Tuning a minibinder against a Streptosporangium IrrE-like domain

A tryptophan on a loop near the target's N-terminus was the most distinctive residue of this site, which continued along an exposed strand and onto a largely hydrophobic helical surface. The target was an IrrE N-terminal-like domain-containing protein from Streptosporangium, possibly just one domain of it.

Target sequence: MRLPVQDGGWDRSPGVYDPVARRIGVGTVPSPSVSVCGHELGHACDHMDGFPSRAQLWAGLHRQCADHLASPYREDAGELFAECFACVLTRRVTRLIRLLGDEARAEGVYHWLSGRYGIG

Starting 80-residue binder: ERERERERERLRRRLRREIRRLRRENGNPPFNIRFTIRPDDPRDVRFFFDVPRDRPRLRRRIRFFRRLTPYFPRFVRLAR

Predicted starting complex, target first:
Amino acid sequence: MRLPVQDGGWDRSPGVYDPVARRIGVGTVPSPSVSVCGHELGHACDHMDGFPSRAQLWAGLHRQCADHLASPYREDAGELFAECFACVLTRRVTRLIRLLGDEARAEGVYHWLSGRYGIG
Amino acid sequence: ERERERERERLRRRLRREIRRLRRENGNPPFNIRFTIRPDDPRDVRFFFDVPRDRPRLRRRIRFFRRLTPYFPRFVRLAR
Repeated sequence: MRLPVQDGGWDRSPGVYDPVARRIGVGTVPSPSVSVCGHELGHACDHMDGFPSRAQLWAGLHRQCADHLASPYREDAGELFAECFACVLTRRVTRLIRLLGDEARAEGVYHWLSGRYGIG
Repeated sequence: ERERERERERLRRRLRREIRRLRRENGNPPFNIRFTIRPDDPRDVRFFFDVPRDRPRLRRRIRFFRRLTPYFPRFVRLAR
């Protein structure tokens, strides 16, 4: 994913997180995410913490959800992490339940992310 | 054209006012919200946010972003 550039990069992505520059870019392109800004901030948090989305706990969660997940979340645990983060940041609990396919699972994720990142 | 440039400048002023108001309401945090307006379409705006390198600053930034999230659809609508 590339940072938007002035000459035309803006039309290719609703949002981007650049780990080199540590910068979020958010445009006006429609997105299925509950919050483009929240989603990209989720990627930033994942990056800063050494990618907990790849760690055993999250990998297990991702596998448990696999049959319920749509693209791109089924293929990419980091995308799932970022969108869960967006749901939690915006308090979209119903959307989080729908995303993960299970209310108890959503509650656990909500609590864990809220505590970890001080979203409380 | 000159009409598009006037539109961009009006939008730029509106966005700056809203961003300043939002920042004042949240304690004038020590980071910037920058934007650019597409030259050939003044309704197409891109916003940029720097992310801090350390966890304490990030936690403070996350709390601010939570307060910001209801405003973000408004910023996008102003550009549309």

All structures and binding outcomes here were computed, and none was measured. In the starting model, the binder's second strand paired with the target's strand around Arg22 to Val26, while its second helix lay across the target's Leu41, Met48, Leu89 and Tyr117. Each variant was built on the current lead and compared with it.

The first variant combined F47L and P52I. The binder's Phe47 had shared backbone hydrogen bonding with the target's Val26, and its Pro52 had grazed the target's Met48. Predicted binding was sharply reduced, so the starting design stayed. The variant could not be placed reliably on the target, leaving no contacts to interpret. Losing either an aromatic strand residue or a loop-stiffening proline might have disturbed the strand pairing.

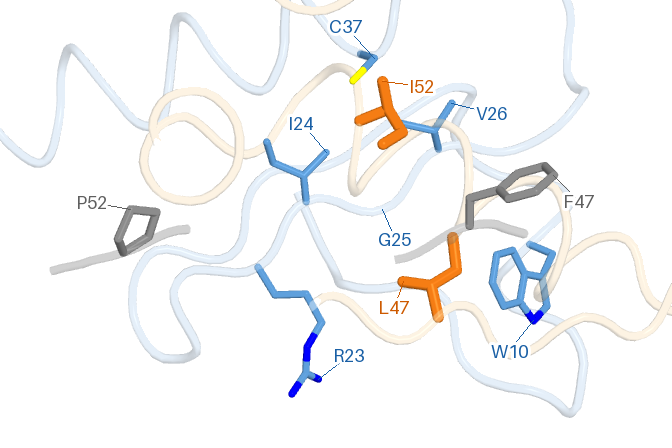
F47L and P52I overlaid on the starting pose near the target's Ile24, Val26 and Cys37, with old side chains gray, new ones orange and target residues blue. Here and below, any dashes link polar atoms that lie close in one sampled model; a bond that most other predictions lack is treated as absent in the text.

R38N replaced a loop arginine that had formed a salt bridge with the target's Asp11. The swap was predicted to improve binding and became the current lead. The new asparagine rested against the target's Trp10, as did the binder's neighboring Pro39. A shorter, neutral side chain may have let this loop settle against the indole ring, outweighing the loss of an exposed charge pair.

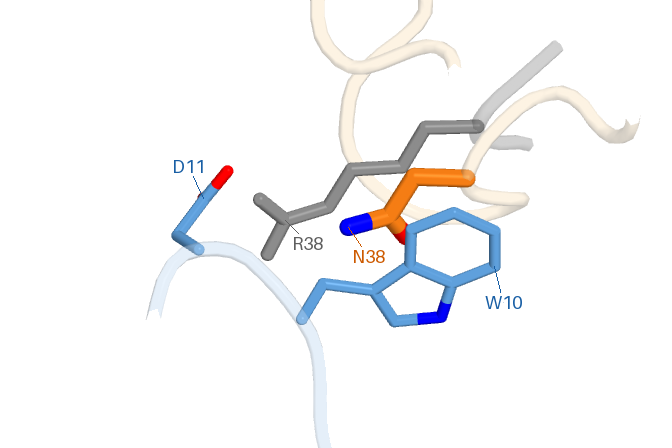
R38N beside the target's Trp10 and Asp11.

P73E changed a proline in the second helix that had no persistent contact with the target. Predicted binding improved, and the swap was kept. The glutamate made no lasting contact either, although the binder's Asp44 gained a salt bridge with the target's Arg12. The effect was probably indirect, since glutamate suits a helix better than proline and offsets some of this arginine-rich binder's charge.

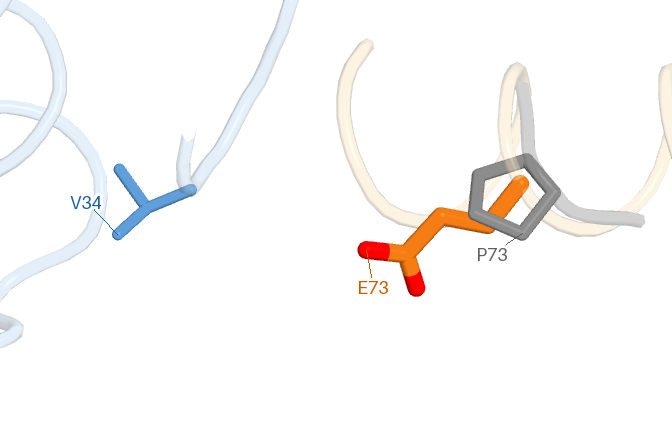
P73E with the target's Val34.

V51A, R55Y and F72E came together. Val51 had sat against the target's Arg22, Ile24 and Ala44, Arg55 had paired with the target's Asp49 near its Arg116, and Phe72 had covered its Val26 and Cys37. The set was predicted to impair binding severely and was dropped. Ala51 kept the backbone bond to Arg22 but lost Ala44, Tyr55 reached the target's Met48, Asp49 and Tyr117, and Glu72 only skimmed its patch. Putting a charge on a hydrophobic surface and shrinking the valine were both plausible costs, though neither was tested alone.

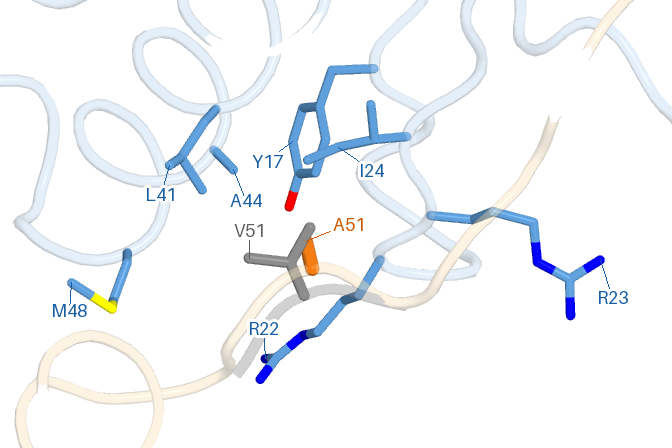
V51A among the target's Tyr17, Arg22, Ile24 and Ala44.

Next were R59L and R80Q. Arg59 had leaned on the target's Tyr117 and hydrogen-bonded to the backbone of its Gly115 and Arg116, while the terminal Arg80 had no regular partner. With both swaps, predicted binding was improved, and they joined the lead. Leu59 held the Tyr117 contact without those hydrogen bonds, and Gln80 brushed the target's Thr28. Nonpolar contact may have been all that position 59 needed, but the credit belonged to the pair.

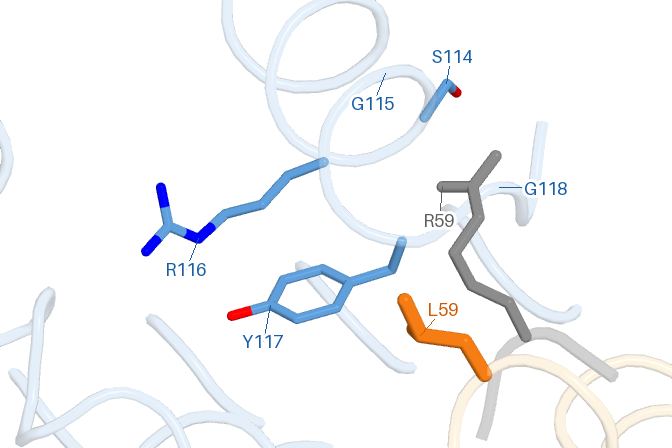
R59L near the target's Gly115, Arg116 and Tyr117.

F48H, L58F and R66Y formed another variant. The binder's Phe48 had lain over the target's Arg23 and Gly25, and its Leu58 against the target's Met48. Arg66 had contacted the target's Leu89 and Ile119, bonding to their backbones, close to its Arg91. Predicted binding fell steeply, and none of the swaps was kept. His48 lost Gly25, Phe58 spread onto the target's Leu41, Ala44 and Cys45, and Tyr66 touched Leu89 and Thr90 without the hydrogen bonds. Poorer strand coverage, crowding by the larger ring or the missing bonds could each have contributed.

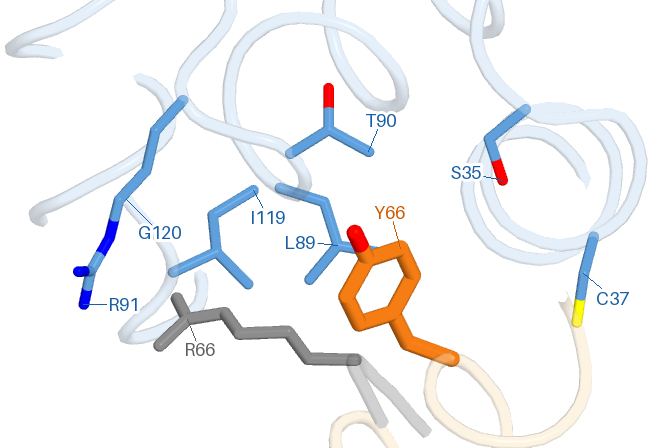
R66Y near the target's Leu89, Thr90, Arg91 and Ile119.

D50Y, R55Y and R66Q were then combined. Asp50 had formed a salt bridge with the target's Arg23. Arg55 had touched the target's Met48, paired with its Asp49 and bonded to its Arg116 backbone, and Arg66 still engaged Leu89 and Ile119. This variant was predicted to improve binding and took over as the current lead. Tyr50 lay on the target's Ala21 and Arg23, Tyr55 nestled among its Met48, Asp49 and Tyr117 with a hydrogen bond to Asp49, and Gln66 kept the backbone bond to Leu89. Removing positive charges near the target's Arg116 and Arg91 may have helped. The result also suggested that R55Y had not been the problem when combined with V51A and F72E.

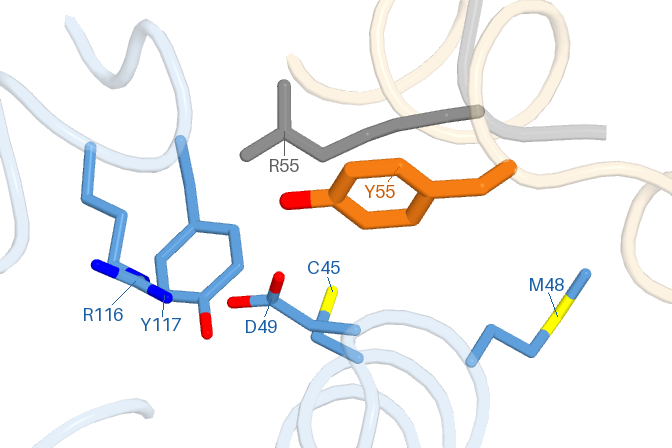
R55Y among the target's Met48, Asp49, Arg116 and Tyr117.

D41K reversed the charge of a binder loop residue that had no stable target contact. Predicted binding was essentially unchanged, and the lead kept its aspartate. The lysine found no partner either, which probably explained why the charge mattered so little.

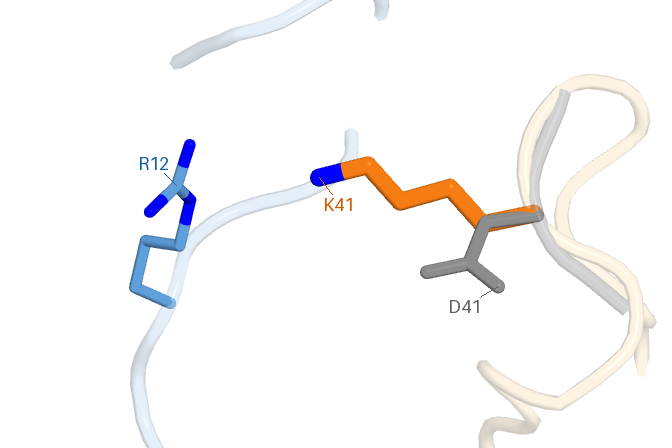
D41K with the target's Arg12.

Y55R put arginine back in place of the tyrosine touching the target's Met48, Asp49 and Tyr117. The result was a large drop in predicted binding, so tyrosine stayed. Arginine regained the Asp49 salt bridge, but it lost Tyr117 and again sat near the target's positive Arg116. This single swap isolated the value of Tyr55, probably because a tyrosine could cover nonpolar surface and bond to the aspartate without repelling the nearby arginine.

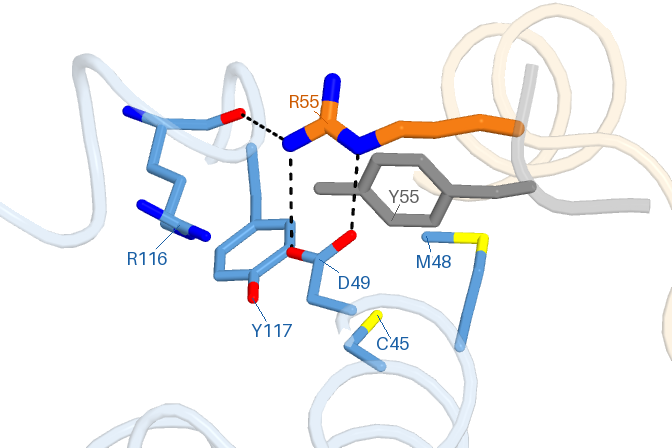
Y55R among the target's Met48, Asp49, Arg116 and Tyr117.

R53K altered a loop arginine with only glancing contact to the target's Arg22 and Met48. It made no real difference to predicted binding and was not adopted. The lysine showed a hydrogen bond to Arg22 involving the backbone, but with the charge conserved, little else seemed to have changed.

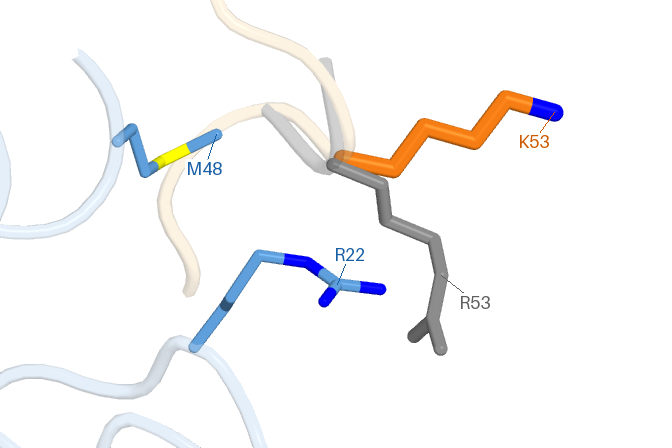
R53K near the target's Arg22 and Met48.

D54T changed the adjacent binder residue, which had only grazed the target's Met48. Predicted binding held level, and the lead stood. Threonine was just as peripheral, and the binder's Leu58 slipped off Met48 at no evident cost.

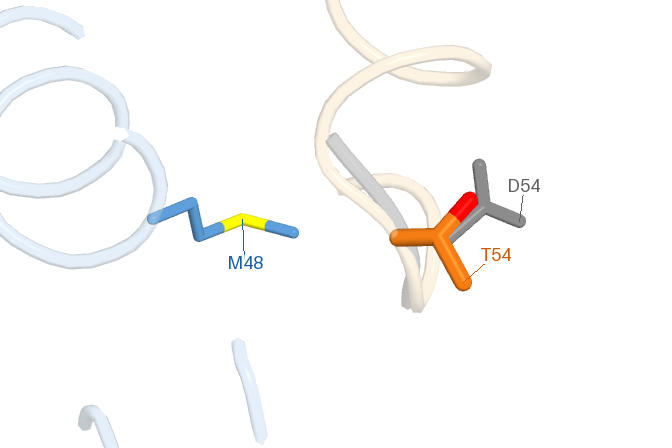
D54T beside the target's Met48.

D44M replaced a binder loop aspartate that lightly touched the target's Trp10 and Thr28. Binding was predicted to stay about the same, so the swap was left out. Methionine only brushed those residues and the target's Asp11, suggesting that it found no pocket to fill.

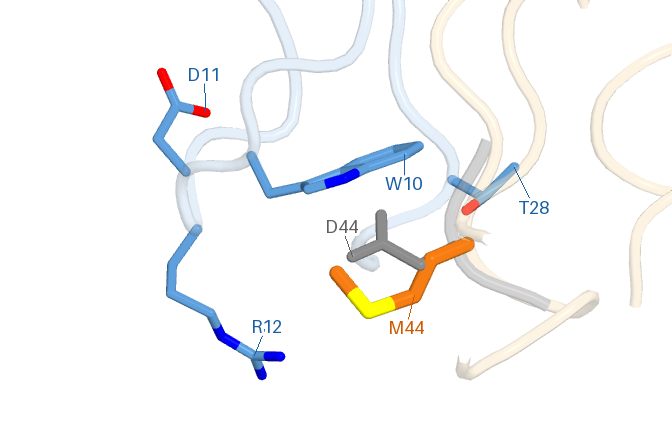
D44M near the target's Trp10, Asp11 and Thr28.

V76T added a hydroxyl where the binder's valine rested on the target's Thr28. Predicted binding was unchanged, and valine was retained. Threonine made the same contact, probably because the two side chains have nearly the same branched shape.

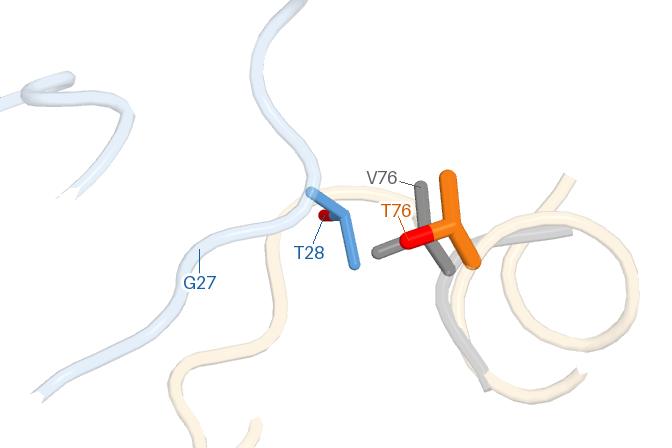
V76T beside the target's Gly27 and Thr28.

Y50D restored aspartate where the binder's tyrosine lay across the target's Ala21 and Arg23. The reversal left predicted binding about where it was, and the lead kept Tyr50. The salt bridge to Arg23 returned, apparently serving as well as the ring. D50Y therefore probably contributed little to the gain of the variant that introduced it.

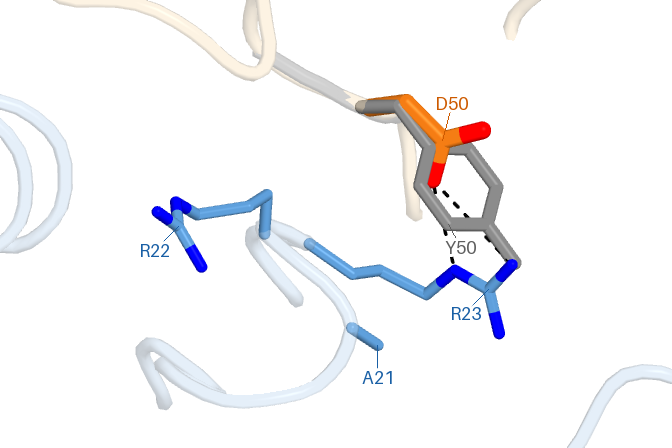
Y50D near the target's Ala21, Arg22 and Arg23.

D44R, F65V and V76Y were made together. The binder's Asp44 had skimmed the target's Trp10 and Thr28, Phe65 had pressed on the target's Leu41, and Val76 had met Thr28. The combination was predicted to impair binding greatly and was discarded. Arg44 still grazed Trp10, Val65 touched Leu41 and Leu89, and Tyr76 stayed on Thr28, but the binder's Arg43 and Val45 lost their backbone hydrogen bonds to that threonine. The bulky tyrosine may have pried open this end of the strand pairing, though the smaller residue at 65 or the new charge could also have been responsible.

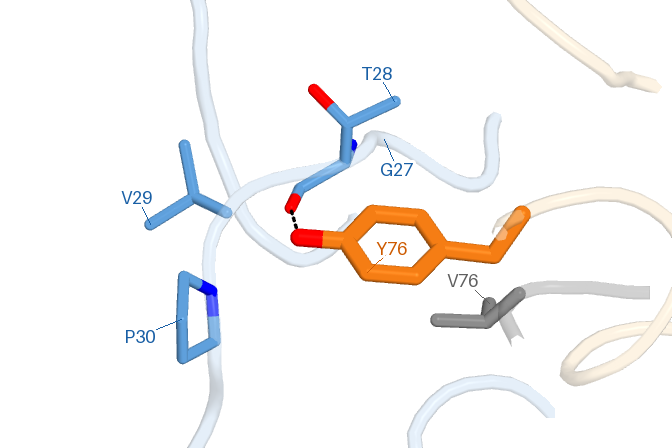
V76Y near the target's Gly27, Thr28, Val29 and Pro30.

D41N and D44N neutralized two binder aspartates, the first without a target partner and the second lightly touching Trp10 and Thr28. Predicted binding was reduced, and the lead stayed. Asn41 remained free, while Asn44 rested on the target's Trp10 and hydrogen-bonded to its backbone and to Asp11. Meanwhile, the binder's Arg46 lost its salt bridge to Asp11. The new bonds may have displaced a better interaction, but since each aspartate had tolerated a different swap alone, the cause was uncertain.

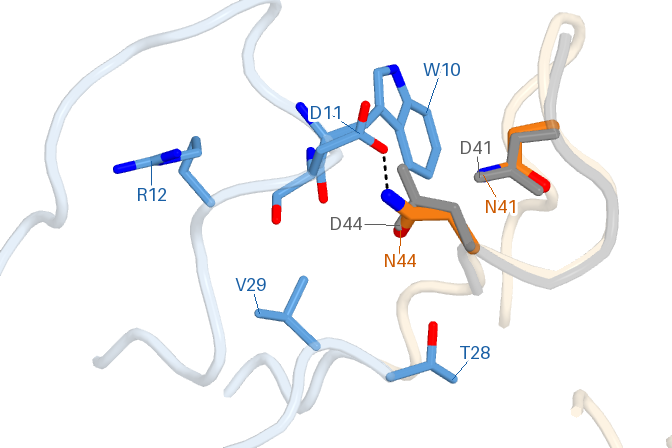
D41N and D44N near the target's Trp10, Asp11, Arg12 and Thr28.

The best design overall carried R38N, D50Y, R55Y, R59L, R66Q, P73E and R80Q. Its predicted binding was far better than that of the start, and its interface was modelled with confidence.

Final sequence: ERERERERERLRRRLRREIRRLRRENGNPPFNIRFTINPDDPRDVRFFFYVPRDYPRLLRRIRFFQRLTPYFERFVRLAQ

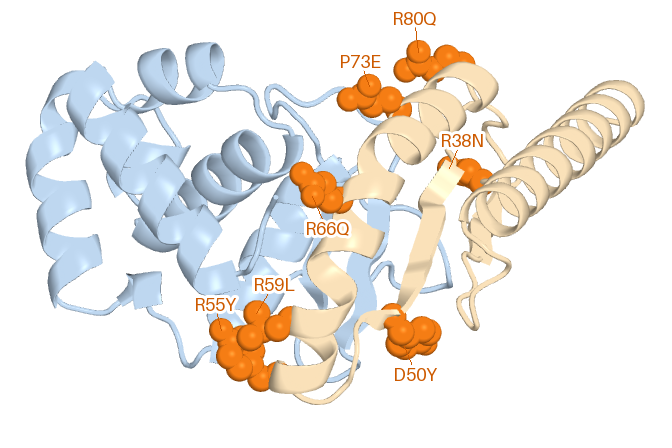
The final complex, with the target pale blue, the binder pale orange and side chains that differ from the start as orange spheres.

For this target, the predictions favored a binder strand paired along the target's Arg22 to Thr28, with phenylalanines at binder positions 47 to 49 and valine at 51. Beside the target's Trp10, they favored a small neutral residue at binder position 38, with the binder's Arg46 paired to the target's Asp11. On the binder's helix, the clearest preference was tyrosine over arginine at 55, facing the target's Met48, Asp49 and Tyr117. The favored helix also had leucines at 58 and 59, phenylalanines at 65 and 72, a neutral hydrogen-bond donor at 66 and glutamate in place of proline at 73, although only that last choice was tested alone.

Binder positions 41, 44, 50, 53, 54 and 76 each tolerated a single swap without predicted gain. The predictions argued against arginine at 55 and against neutralizing both loop aspartates together. With less certainty, because the swaps came in groups, they also disfavored shrinking or charging the hydrophobic contacts, replacing Pro52 and forcing large rings into positions 58, 66 or 76.